# Mutations in an antibody Fv against a methyltransferase THUMP domain

The starting design was an antibody Fv set against a mostly helical face of the THUMP domain of ribosomal RNA large subunit methyltransferase K/L from Mannheimia succiniciproducens. All structures and outcomes here are computed predictions, plausible but untested by experiment.

Target sequence: TQYRALLWSRLSSRILLPIVKTKIYSDLDLYSAVVRQNWLAYFDERVRFLVDFNGTNREIRHTQFGAMRVKDGIVDYFERNGKARPNVDKDYPDIRIHAYLNRDDLVLSLDL

Starting design: VH: EVTLKESGPALVKPTQTLTLTCTFSGFSPGSPVDDFGWIRQPPGKALEWLANIYENDGKSYNPSLKNRLTISKDTSKNQVVLTMTNMDPVDTATYYCARLFARTFDVWGQGTMVTVSS VL: DIQMTQSPSSLSASVGDRVTITCLASEDIDNYLAWYQQKPGKAPKLLIYAAKFLQSGVPSRFSGSGSGTDYTLTISSLQPEDFATYYCQQNYNYPYTFGGGTKVEIK

Co-folded model of the target and the binder:
């Protein structure tokens, strides 16, 4: 029983690497926080990615909109650095990016 | 609130180089405004995108203008500068600078009319 | 280059009418589309971004829809201040390109 609970805990654990912790007060703040990150330190433009956005606040009222802004920031980062845009793949992503918004507090993490 | 104002000559002779300056002001705390673009509009015609400059000093240019364009930014002076070489009467237009946010132009200057004529 | 074909080029409508303007891209632009309003002698004003999201301060009578290559701007109940020229713009790929405009006039 204790062995099953311990094994199940390890199998259900997710490792999230936080890469951004910041306050955002607008969708410009959200976009700016994302586009300024050094995404090439984590993956290159050949990676397929998916953004999961959780939480809302007064300015980011829909999670789908939040996800779009994070996607836009990542894509724009690559293009501003002379790279092709990485593709989004909802079914078979190589990397997931988790965004969690609690009031003004944003945490962006990689799901490894 | 962000504001932008274009300045430069109203009249330019063919073959001359046009230099336009966009002066920007107004910032929200924690929300820097540091991406800009230039767009032009010939009289009675549609808008044409010219160039973008980004916070990281990256630049994008309309390829149809064949290296006639140079965009630069001096944040210490709150200025964005566009230089366009070898002006021709077909380049007569109102030139706008605009703030770029996620690939869209959400704040525009009033525009400056540039006529290219002998 | 991605061509943006906008229709109609002009239309006449009465206050209170529902107005629709269409914009056709020469290839899939994945909702990377903006709508601008321009009054004579004035700079363009952003209305809609990412095909369907309203810019702050824009009245709720404006809406955007569509996907892929086909996009629509709708004004649900035309007001006197809405007489202007409307432009779509793709921002999917460089160069950014604009539609030819739709002039909305009072009948």

Numbering is sequential along each chain, without an antibody scheme.

The heavy chain supplied the salt bridges: D35 to target R80, E55 to target R36, and R103 to target D76 and E79. Heavy-chain Y54 also lay against target R80, while heavy-chain F101 nestled among target D27, L28, Y31 and R69. Light-chain Y49, A50 and F53 covered a hydrophobic patch at target F65 and M68. Light-chain Y32 hydrogen-bonded to target K71 and D72, and the backbone of light-chain Y92 to target R85.

## Heavy-chain Y54D and R103N

With heavy-chain Y54D and R103N, predicted binding went steeply downward from the starting design, the first template. The variant could not be placed reliably, so its contacts were unknown. Losing the ring against target R80, the charge facing target D76 and E79, or both could have been responsible.

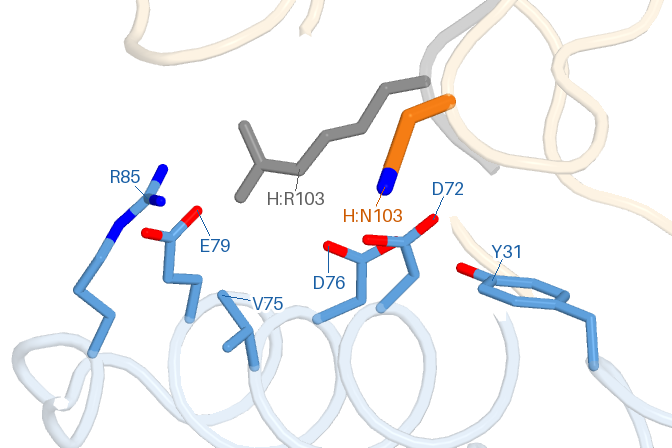
Heavy-chain R103N is overlaid on the template's pose near target D76, E79 and R85, with the old side chain gray, the new one orange and target residues blue. In every panel, a dashed line is a polar contact in that particular model; the text follows the consensus of the predictions, so the two can differ.

## Heavy-chain N56L and light-chain Y94R

When heavy-chain N56L and light-chain Y94R went into the binder, predicted affinity fell. The leucine lost the asparagine's faint contact with target R80 and N81, and the arginine grazed target K83 where the tyrosine had grazed target E79. A new hydrogen bond from light-chain Y96 to target E79 apparently did not compensate.

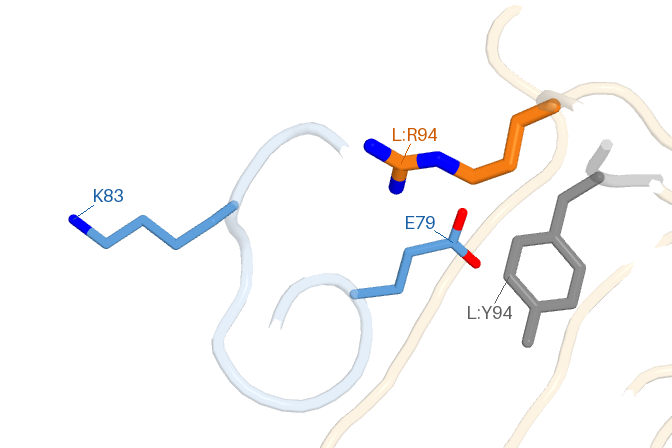
Light-chain Y94R is shown with target E79 and K83.

## Heavy-chain S31K and N56H

Modelled with the target, the heavy-chain S31K and N56H variant seemed a far weaker binder. In CDR-H1, lysine brushed target R36 where serine had made no lasting contact, while the histidine lost touch with target R80 and N81. Repulsion between lysine and arginine was possible, but such faint contacts hardly explained so large a drop.

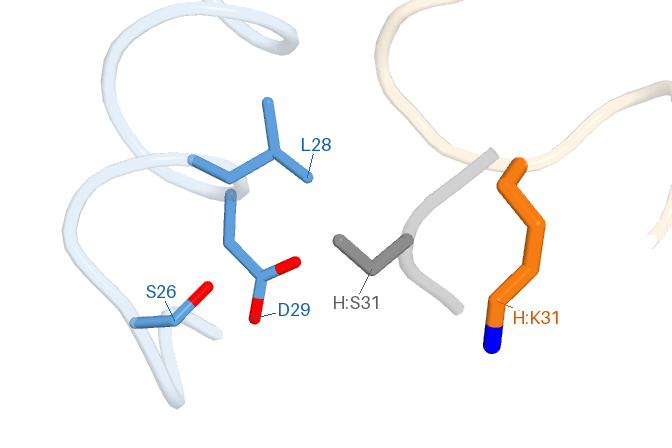
Heavy-chain S31K is shown with target S26, L28 and D29.

## Heavy-chain S31R and Y54Q

The heavy-chain S31R and Y54Q mutations severely compromised predicted affinity. No dependable pose emerged. The pair again added positive charge to CDR-H1 and again removed the ring lying against target R80, and either could have hurt.

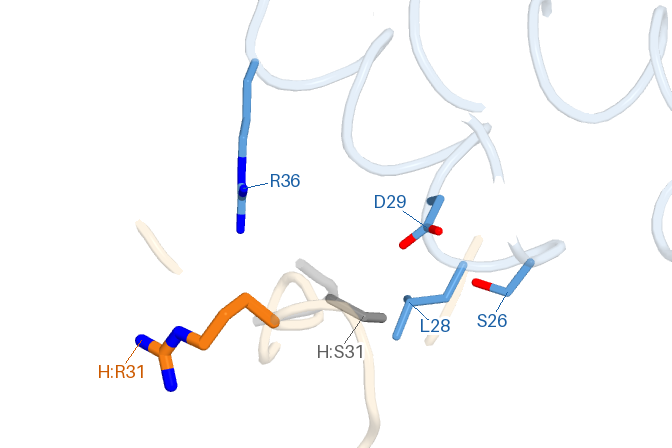
Heavy-chain S31R is shown with target L28, D29 and R36.

## Light-chain A50L

For light-chain A50L, the predicted direction of binding was downward. Alanine and leucine both rested against target M68, so the extra bulk found no new partner. This CDR-L2 position may have had room only for a small side chain.

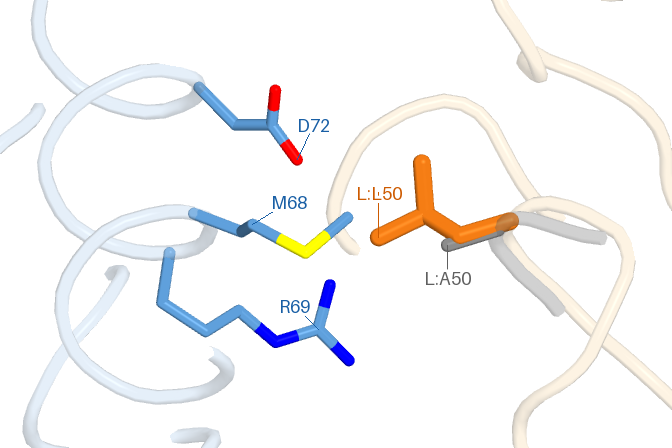
Light-chain A50L is shown with target M68, R69 and D72.

## Heavy-chain E55N

When heavy-chain E55N was introduced, computed affinity fell. Asparagine still lay against target R36 but could not keep the glutamate's salt bridge. Heavy-chain D34 paired with that arginine instead, which suggested that a bridge from CDR-H1 was no full substitute for the one from CDR-H2.

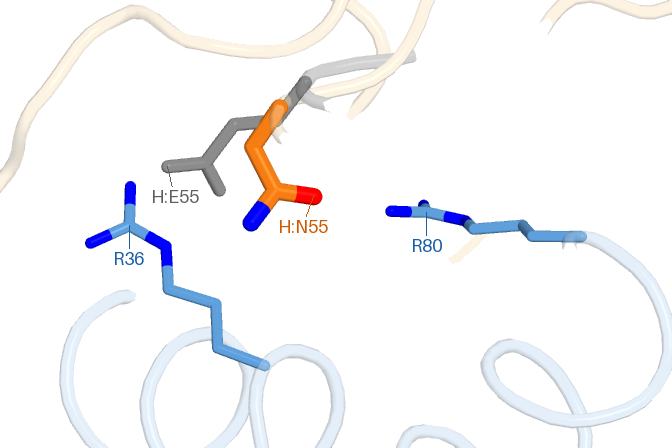
Heavy-chain E55N is shown with target R36 and R80.

## Light-chain F53Y

The light-chain F53Y variant seemed a stronger binder in the modelled complex, and became the template. Both rings covered target F65 and M68, so the contacts did not explain the gain. The hydroxyl may have suited a partly exposed edge of that hydrophobic patch.

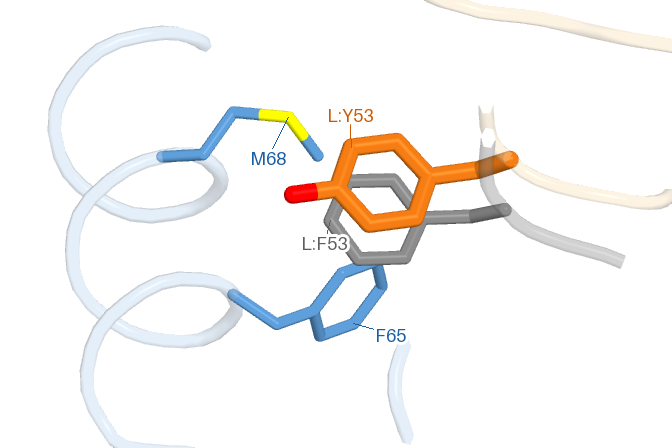
Light-chain F53Y is shown with target F65 and M68.

## Heavy-chain D34M and G58S

Heavy-chain D34M and G58S together boosted predicted affinity and were carried forward. Methionine, like the aspartate before it, had no stable target contact, while serine just reached target R80, which glycine had not.

Nearby, the backbone of heavy-chain S31 gained a hydrogen bond to target R36, and heavy-chain P32 and V33 settled against target L28 and Y31, respectively. The pair probably helped by reseating CDR-H1, though neither mutation was tested alone.

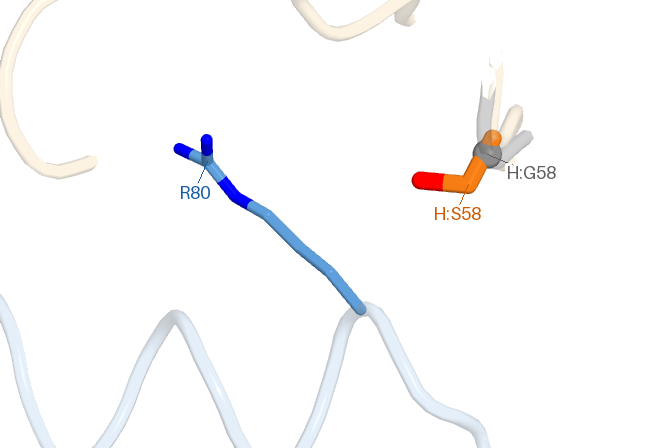
Heavy-chain G58S is shown with target R80.

## Light-chain N93G

With light-chain N93G, predicted binding moved in neither direction, and the template kept its asparagine. Glycine removed a glancing CDR-L3 contact with target R85, which seemed to contribute little in this template.

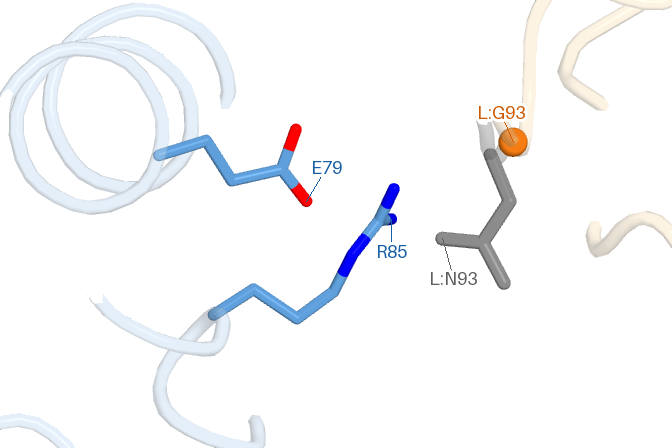
Light-chain N93G is shown with target E79 and R85.

## Heavy-chain T104D and D106I

When heavy-chain T104D and D106I went into CDR-H3, predicted affinity rose, and both joined the template. Neither position held a steady target contact before or after. Hydrogen bonds appeared elsewhere, from heavy-chain N56 to the backbone of target R80, from the backbone of heavy-chain A102 to that same arginine, and from light-chain N93 to target R85. The benefit was probably indirect, through the shape of the loop.

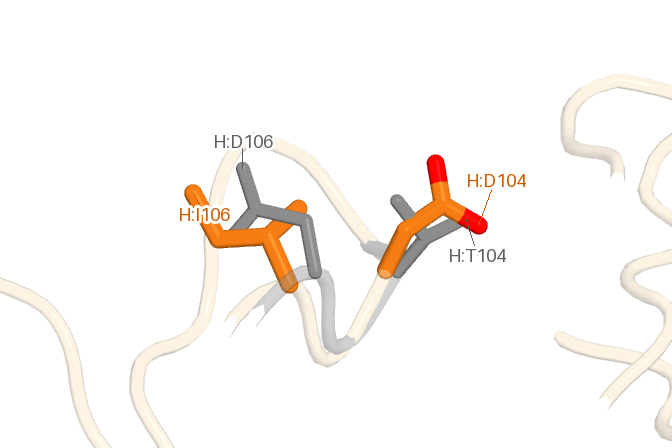
Heavy-chain T104D and D106I are shown, with no target residue near enough to draw.

## Heavy-chain Y54W and light-chain Y53F

As modelled, the variant with heavy-chain Y54W and light-chain Y53F seemed a much weaker binder. Tryptophan still met target R80, and phenylalanine still covered target F65 and M68, but heavy-chain N56 and A102 lost their hydrogen bonds to target R80. The larger ring may have disturbed that network, although the light-chain mutation also undid an earlier gain.

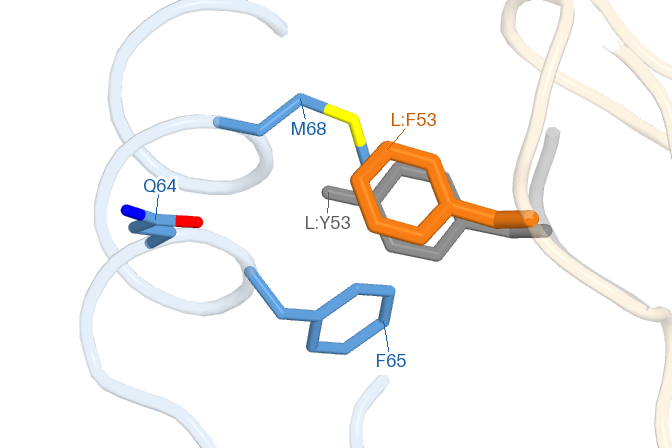
Light-chain Y53F is shown with target Q64, F65 and M68.

## Heavy-chain D35N and F101N

The heavy-chain D35N and F101N mutations largely spared predicted affinity but were not kept. Heavy-chain N35 only skimmed target Y31 and R80, giving up the salt bridge. Heavy-chain N101 lost much of the ring's packing, but stayed against target L28 and hydrogen-bonded to target D27. That bond may have offset the losses, or the original contacts mattered less than they appeared to.

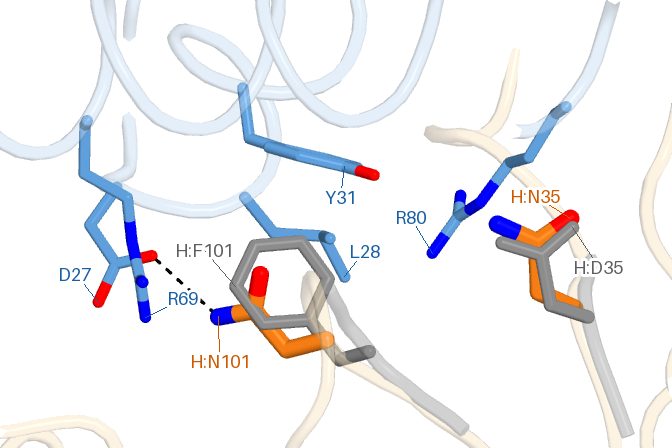
Heavy-chain F101N and D35N are shown with target D27, L28, Y31, R69 and R80.

## Heavy-chain F101Y

For heavy-chain F101Y, predicted binding stayed about level, leaving the template unchanged. Tyrosine kept the packing against target L28, Y31 and R69 and added hydrogen bonding to the target backbone at D27, L28 and Y31. This perhaps only repaid the cost of taking the hydroxyl out of water.

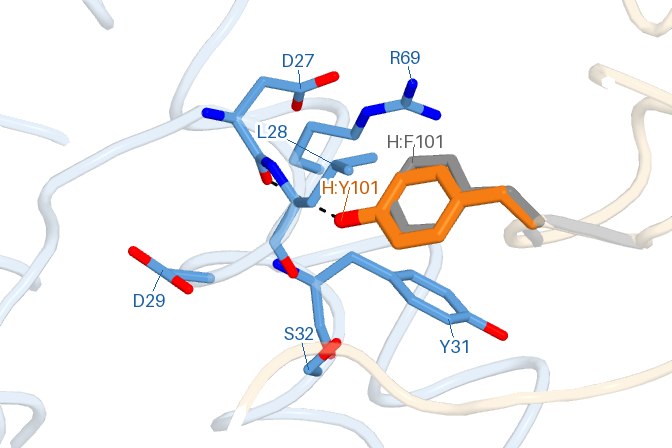
Heavy-chain F101Y is shown with target D27, L28, Y31 and R69.

## Heavy-chain R99I and light-chain Y49M

When heavy-chain R99I and light-chain Y49M were put in, expected affinity fell. Isoleucine dropped a faint contact with target L28, and the framework methionine reached target F65 but no longer target R69.

Among the wider shifts, heavy-chain D104 gained a salt bridge to target R69, heavy-chain R103 lost its bridge to target E79, and heavy-chain S58 and A102 lost hydrogen bonds to target R80. The losses seemed to outweigh the gains.

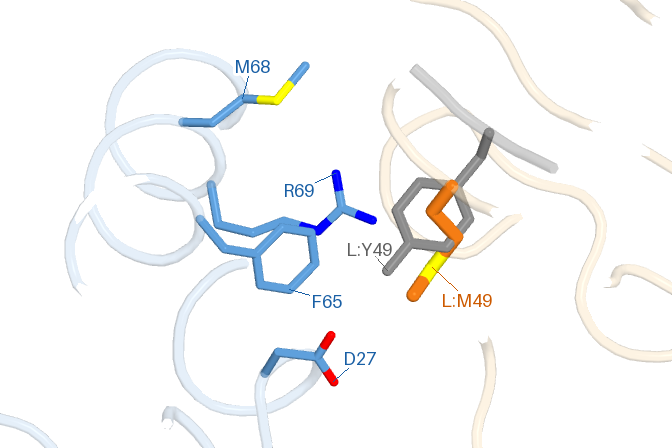
Light-chain Y49M is shown with target F65, M68 and R69.

## Heavy-chain E55M and S58G

The modelled heavy-chain E55M and S58G variant appeared to bind far more weakly. Methionine reduced the salt bridge with target R36 to a passing touch, and glycine removed the hydrogen bond that serine by then made to the backbone of target R80. Heavy-chain N56 also let go of that backbone, and CDR-H1 exchanged some contacts for others. Loosening CDR-H2 from both arginines at once plausibly explained the size of the drop.

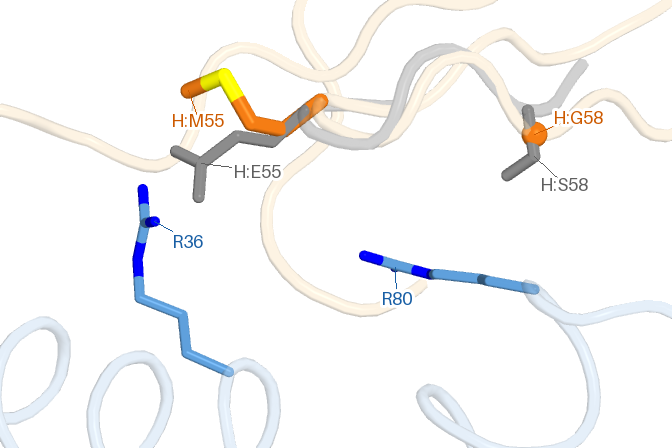
Heavy-chain E55M and S58G are shown with target R36 and R80.

## Heavy-chain V33I and E55D

Heavy-chain V33I and E55D left predicted affinity essentially intact and were not adopted. Isoleucine lay against target Y31, S32 and R36 as valine had, though without the backbone hydrogen bond to target S32. Aspartate preserved the salt bridge with target R36, suggesting that charge mattered more than length there.

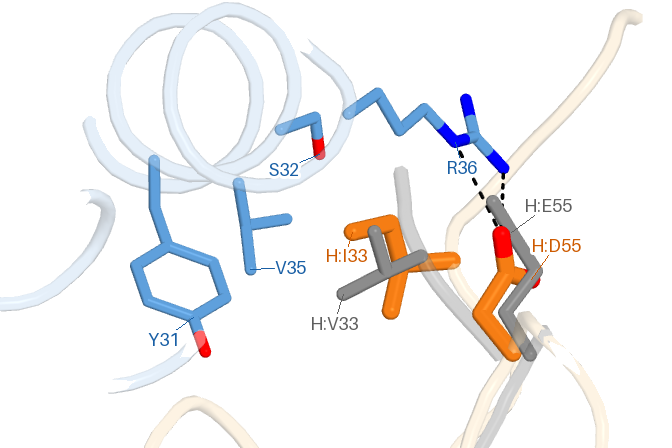
Heavy-chain V33I and E55D are shown with target Y31, S32, V35 and R36.

## Heavy-chain R103N

With heavy-chain R103N alone, predicted binding turned sharply downward. Asparagine hydrogen-bonded to target D76 and R80 in place of the salt bridges to target D76 and E79. Heavy-chain N56 and A102 and light-chain N93 also lost their hydrogen bonds to the target. The long, charged arginine apparently anchored this region despite the like charge of nearby target R85.

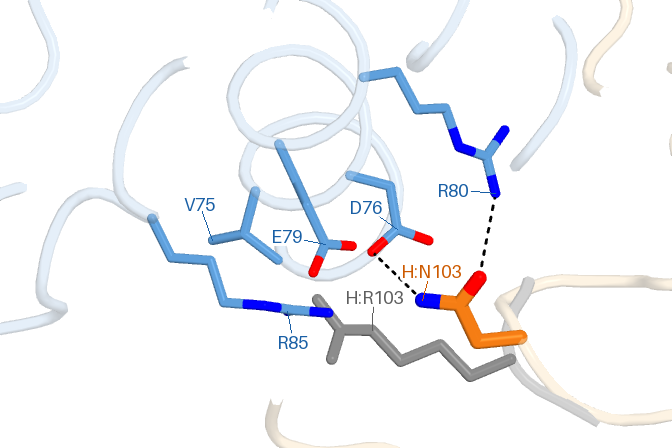
Heavy-chain R103N is shown with target D76, E79, R80 and R85.

## Heavy-chain D34M, G58S, T104D and D106I with light-chain F53Y

The best design combined these mutations. It was predicted to bind far better than the start, through a confidently modelled interface.

Final design: VH: EVTLKESGPALVKPTQTLTLTCTFSGFSPGSPVMDFGWIRQPPGKALEWLANIYENDSKSYNPSLKNRLTISKDTSKNQVVLTMTNMDPVDTATYYCARLFARDFIVWGQGTMVTVSS VL: DIQMTQSPSSLSASVGDRVTITCLASEDIDNYLAWYQQKPGKAPKLLIYAAKYLQSGVPSRFSGSGSGTDYTLTISSLQPEDFATYYCQQNYNYPYTFGGGTKVEIK

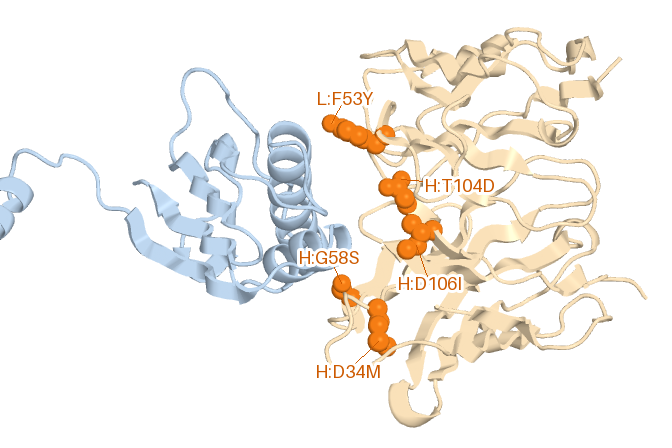
The whole final complex is shown with the target pale blue, the binder pale orange and the side chains that differ from the start as orange spheres.

## What the predictions favored

The clearest preferences were for complementary charge: arginine at heavy-chain 103 facing target D76 and E79, and an acidic residue at heavy-chain 55 facing target R36. Around target R80, the predictions favored heavy-chain Y54 flanked by the small hydrogen-bonding N56 and S58, although these were only ever changed alongside other mutations.

The patch at target F65 and M68 was best served by tyrosine at light-chain 53, alanine at light-chain 50 and, less certainly, tyrosine at light-chain 49. Heavy-chain M34, D104 and I106 arrived in favorable pairs and probably supported the contact loops indirectly. Heavy-chain 101 was tolerant, accepting tyrosine or, together with heavy-chain D35N, asparagine.

The predictions argued against neutralizing heavy-chain 55 or 103 and against added bulk at light-chain 50. On the weaker evidence of paired mutations, they also discouraged positive charge at heavy-chain 31 and replacing heavy-chain Y54 or N56.